# Substitutions in a nanobody against a Proteus transcriptional regulator

The target is a helix-turn-helix transcriptional regulator from Proteus.

Target sequence: MTMINSTIAHKIKQRRKELRLTGIEMGNRLGISQQHYSRIENGNIKITVELLFSIAFILNMTPQSLLPNYNLLDKKIINLSDEKNIIKAKQALSAEFIIPIKEK

Starting nanobody, numbered sequentially along its chain: EVQLLESGGGEVQPGGSLRLSCAASGFTFSSYVMSWYRQAPGKQREWVSYISTDGFTKYAESVKGRFTISRDNAKNTLYLQMSSLRAEDTAVYYCAKPKKKGIFFLFNLSGLVWGQGTLVTVKP

All structures and binding effects here are computed, and none has been tested by experiment.

Round 1. D54I and F56L, in the binder's CDR2, greatly weaken predicted affinity for the target. In the starting design, D54 lies against target N28 and F56 against target R29, but the variant has no reliable modelled pose. Losing a polar group beside an amide, or a flat ring beside an arginine, could be responsible. The starting design remains the parent sequence.

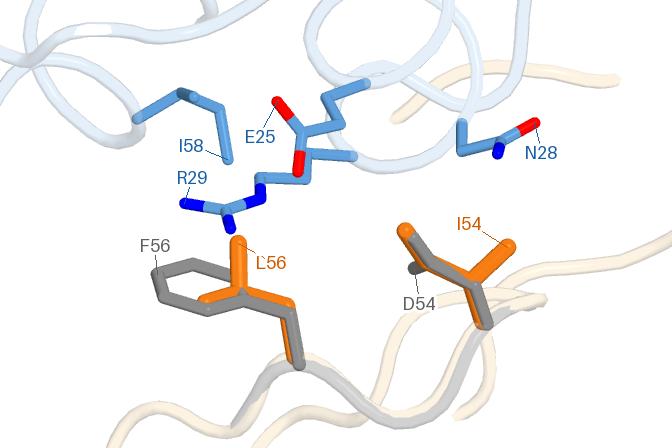
D54I and F56L laid onto the parent's pose, with old side chains in gray, new ones in orange and target E25, N28, R29 and I58 in blue. Throughout, dashed lines are the polar contacts of just the one model drawn; the text follows the consensus of the predictions, so the two can differ.

Round 2. With D54N in CDR2 and L109M in CDR3, the binder's predicted hold is about unchanged. N54 still rests against target N28 and adds a hydrogen bond to target E25, while binder position 109 makes no lasting contact either way. Binder F107 also picks up target F57 and P100. The extra contacts bring no clear benefit, and neither substitution is kept.

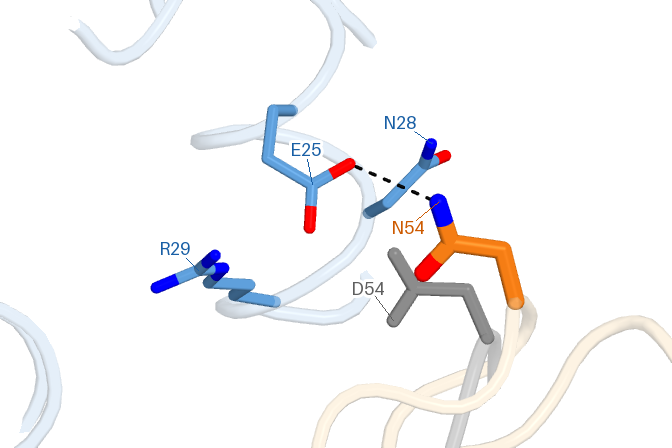
D54N with target E25, N28 and R29.

Round 3. Following S52Q in CDR2, the nanobody is predicted to bind far more weakly. S52 only grazes target N28 and R29, yet with glutamine no dependable pose emerges. The serine may occupy a space too tight for a longer side chain, and it stays.

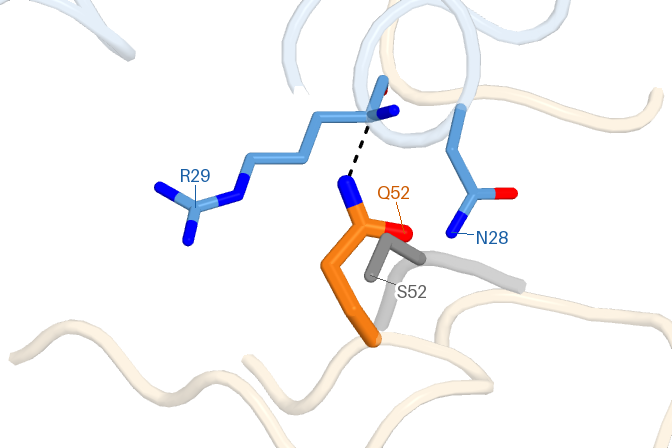
S52Q with target N28 and R29.

Round 4. F56Q weakens predicted affinity. Glutamine still lies against target R29, and binder K58 gains contact with target I58. An aromatic face probably suits the arginine better than a flexible amide does, so keeping a contact need not preserve its value. The parent sequence retains F56.

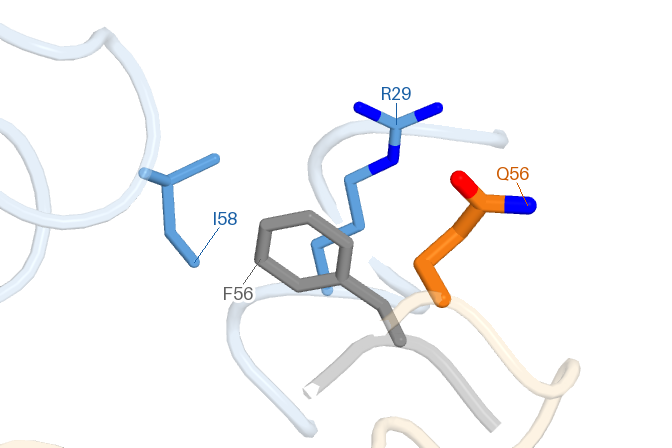
F56Q with target R29 and I58.

Round 5. With L106I in CDR3, the modelled hold on the target is essentially the same. Both isomers offer a similar hydrophobic surface to target F57. The pose shifts and binder N108 gains a hydrogen bond to target E50, but the substitution is not carried forward.

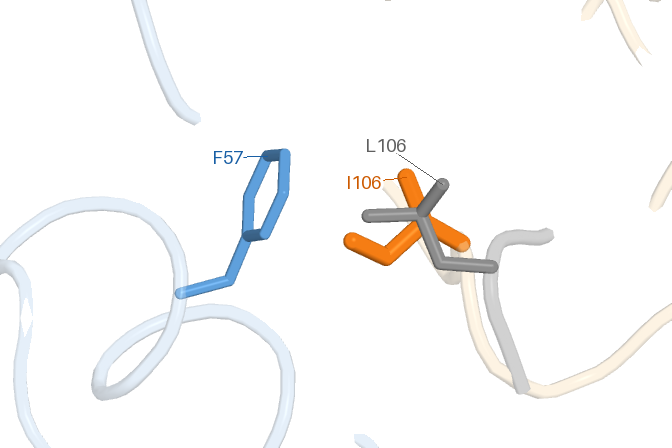
L106I with target F57.

Round 6. Following K58Q in CDR2 and G102N in CDR3, binding is expected to be much weaker. Q58 preserves the lysine's packing against target F57 and its hydrogen bond to that residue's backbone, but loses the bond to target N60. N102 loses the glycine's backbone bond to target G31 and only brushes that region. Either loss could matter. A new salt bridge from binder D54 to target R29 and contact between binder F56 and target I58 do not compensate, and the pair is dropped.

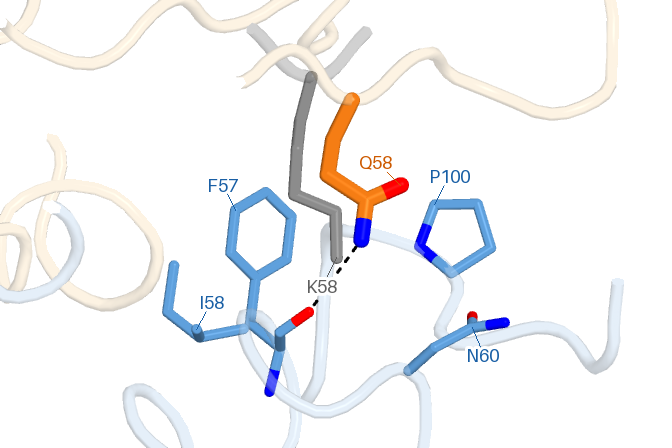
K58Q with target F57, I58, N60 and P100.

Round 7. K100R and G102N, both in CDR3, lower predicted affinity. Binder position 100 has no stable contact before or after. This time N102 keeps the backbone bond to target G31, in a shifted pose where binder D54 forms a salt bridge with target R29. These contacts do not explain the decline, and the parent sequence stands.

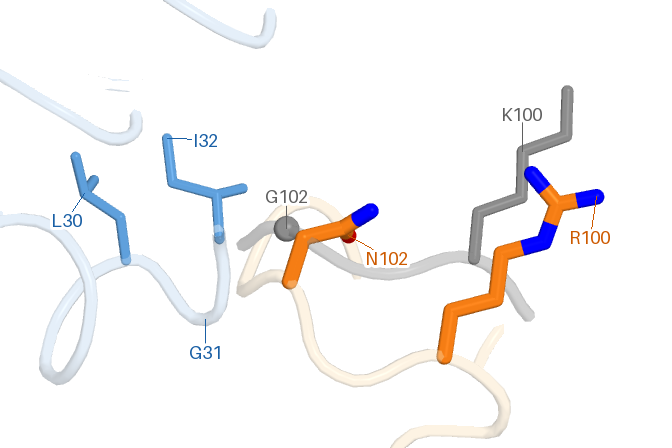
G102N and K100R with target L30, G31 and I32.

Round 8. With G102T alone, the predicted hold loosens. Threonine loses the backbone bond to target G31 and merely skims target L30, G31 and I32. Since round 7 also fares worse with that bond intact, the shared problem may be the loss of glycine's small size or backbone freedom. G102 stays.

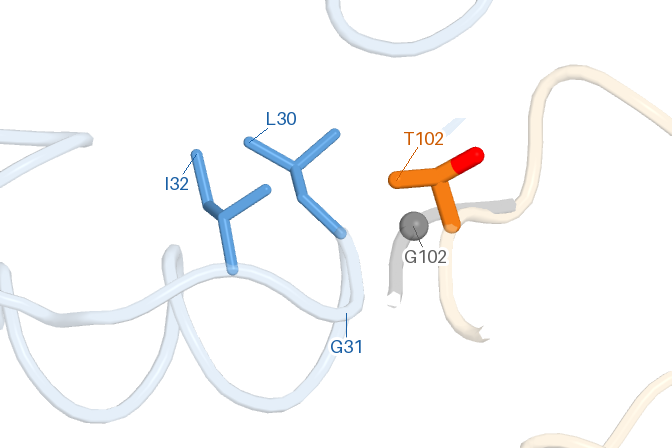
G102T with target L30, G31 and I32.

Round 9. Following F56N and K58F, the nanobody is predicted to bind far more weakly. The pair removes the ring beside target R29 and the lysine that hydrogen-bonds to target N60 and the backbone of target F57. A phenylalanine side chain cannot supply such bonds, but the variant's placement is too uncertain to apportion blame. Neither is kept.

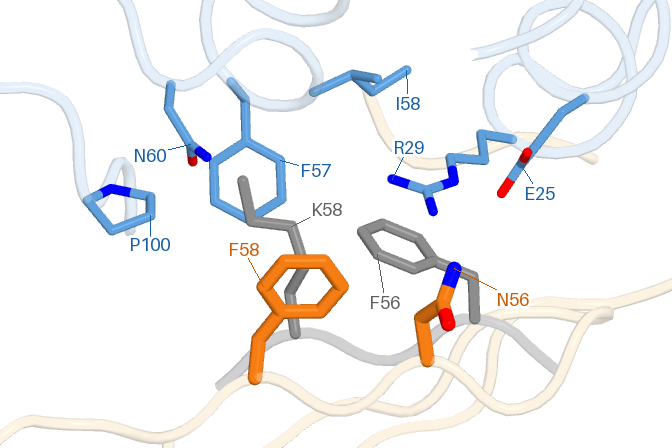
F56N and K58F with target R29, F57, I58 and N60.

Round 10. S52Y in CDR2 and N108I in CDR3 sharply reduce predicted affinity. In the parent sequence, S52 lightly touches target N28 and R29, and N108 has no consistent partner. The variant has no trustworthy pose and is discarded. Crowding at binder position 52 would fit round 3, though N108I may contribute.

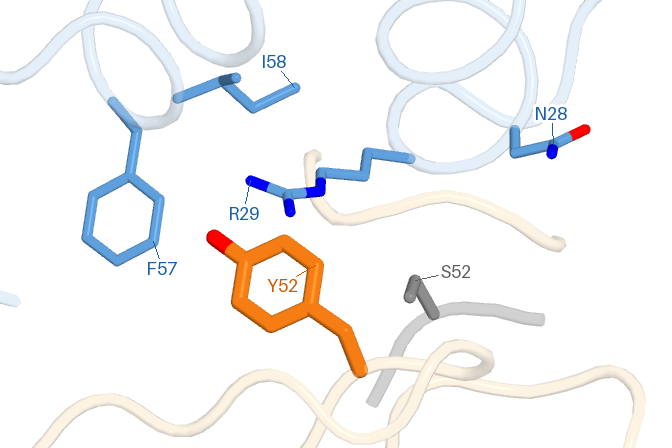
S52Y with target N28, R29, F57 and I58.

Round 11. With S52R, the computed hold loosens greatly. The serine's light contact with target N28 and R29 gives way to an unresolved pose. Charge repulsion from target R29 is possible, but neutral glutamine also fares badly, so bulk is the simpler inference for all three replacements. S52 remains.

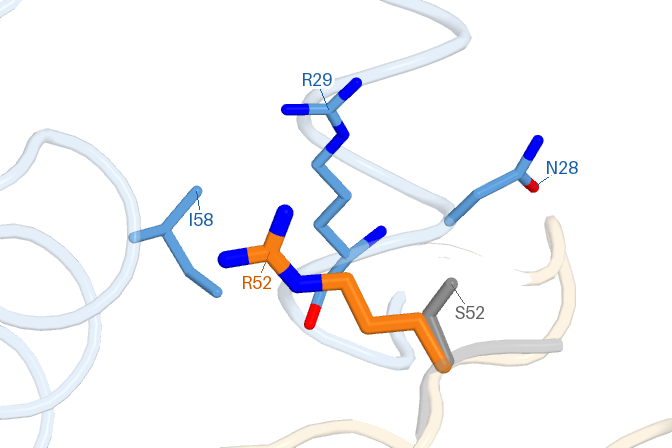
S52R laid onto the parent's pose, with target N28, R29 and I58.

Round 12. Following F56S and K58L, predicted binding is much weaker. No convincing pose is found, so only the old contacts offer clues. Serine has little surface to lay against target R29, and leucine cannot replace the lysine's hydrogen bonds to target F57 and N60. The two effects cannot be separated, and both substitutions are dropped.

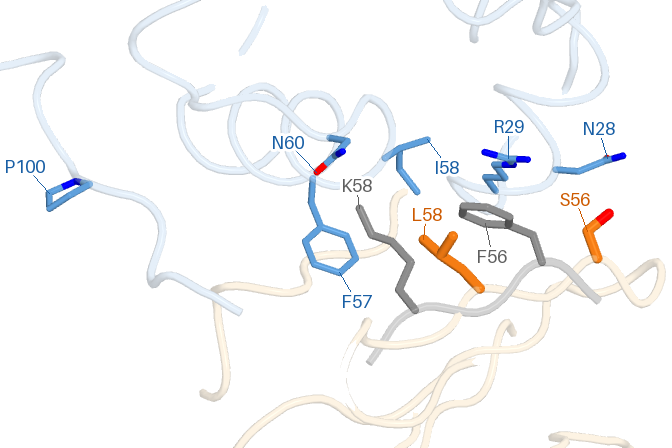
F56S and K58L with target R29, F57, I58 and N60.

Round 13. Y50N and F56Y, both in CDR2, severely weaken predicted affinity. In the parent sequence, Y50 hydrogen-bonds to the backbone of target R29 and leans on target F57, while F56 rests against target R29. The variant cannot be placed reliably. Asparagine may be too short to do both of Y50's jobs, although this round does not isolate it. The parent sequence is unchanged.

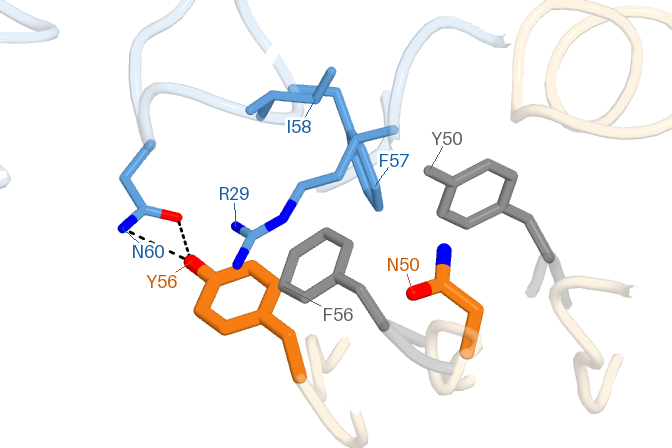
Y50N and F56Y with target R29, F57, I58 and N60.

Round 14. With F56Y in CDR2 and F107I in CDR3, the predicted hold tightens. Y56 keeps a ring against target R29. Binder position 107 moves from target F53 and S54 to the wholly hydrophobic group of target V49, F53 and F97. The pose shifts: binder T53 hydrogen-bonds to the backbone of target N28, binder G102 forms a backbone bond with target L30, and binder F105 meets target F57. Neither substitution can be credited alone, but the tolerance of Y56 here points to Y50N as the likelier problem in round 13. This variant becomes the parent sequence.

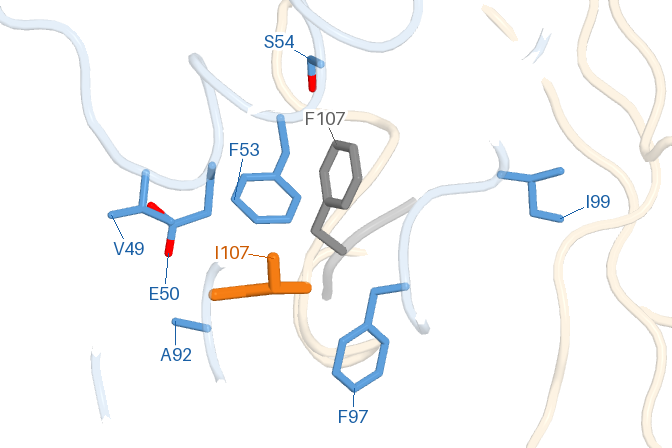
F107I with target V49, F53, S54 and F97.

Round 15. Following Y59R in CDR2, the nanobody is expected to bind about as strongly as the new parent sequence. Neither side chain makes sustained contact with the target, which probably explains why such a large chemical change matters so little. Y59 is retained.

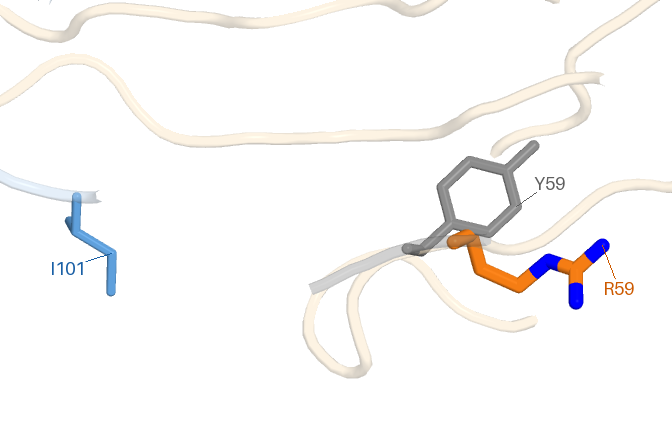
Y59R with target I101.

Round 16. F105V in CDR3 improves predicted affinity. F105 lies against target F57 and F97, whereas V105 sits against target F53, S54 and F57. Both hydrogen-bond to target S54 through their backbone. The compact valine may fit this helix face more closely, and binder T53 also gains a backbone-to-backbone bond with target N28. The substitution is carried forward.

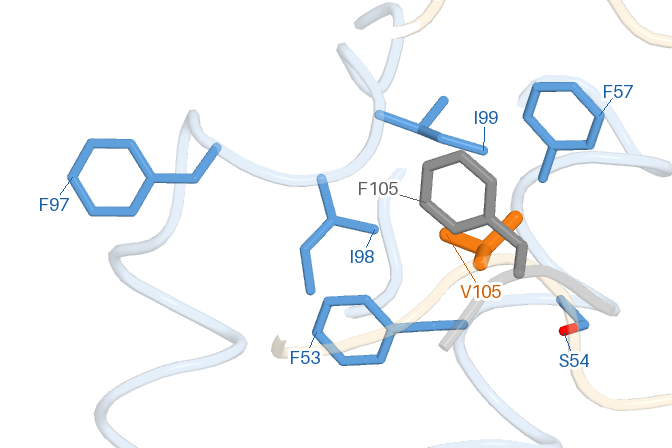
F105V with target F53, S54, F57 and F97.

The best design overall carries F56Y, F105V and F107I. Its interface is modelled with confidence, and its predicted binding is far better than that of the starting design.

Final sequence: EVQLLESGGGEVQPGGSLRLSCAASGFTFSSYVMSWYRQAPGKQREWVSYISTDGYTKYAESVKGRFTISRDNAKNTLYLQMSSLRAEDTAVYYCAKPKKKGIFVLINLSGLVWGQGTLVTVKP

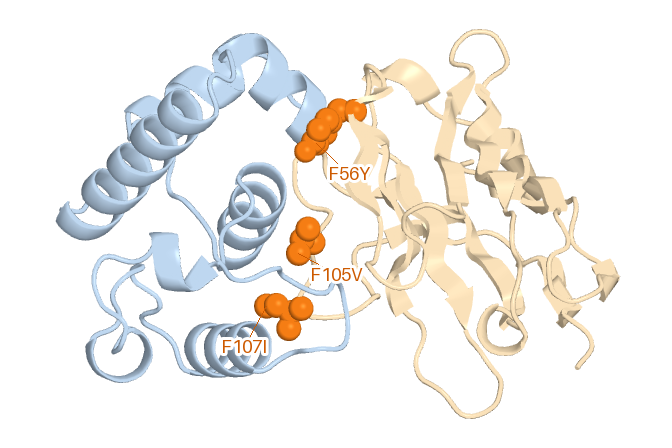
The whole final complex, with the target in pale blue, the binder in pale orange and the side chains that differ from the start as orange spheres.

The predictions favor a binder that covers the target helix bearing F53, S54 and F57 and hydrogen-bonds to the target backbone from N28 to L30. Binder framework W47 and CDR2 residues Y50 and K58 gather around target F57. The latter two also supply hydrogen bonds and seem worth keeping, though each is changed only in a pair. Elsewhere in CDR2, the models favor a small residue at 52 and an aromatic ring at 56 beside target R29, with polar T53 and D54 beside target N28.

In CDR3, they favor glycine at 102 followed by hydrophobic side chains: F104 against target L30, S54, F57 and I58, a compact valine at 105 and, in combination with Y56, isoleucine at 107. In the final model I107 lies against target K88 and Q91, so it should not be assumed to have one fixed pocket. The predictions argue against enlarging binder positions 52 or 102, removing the ring at 56, or treating an added contact as proof of a better design.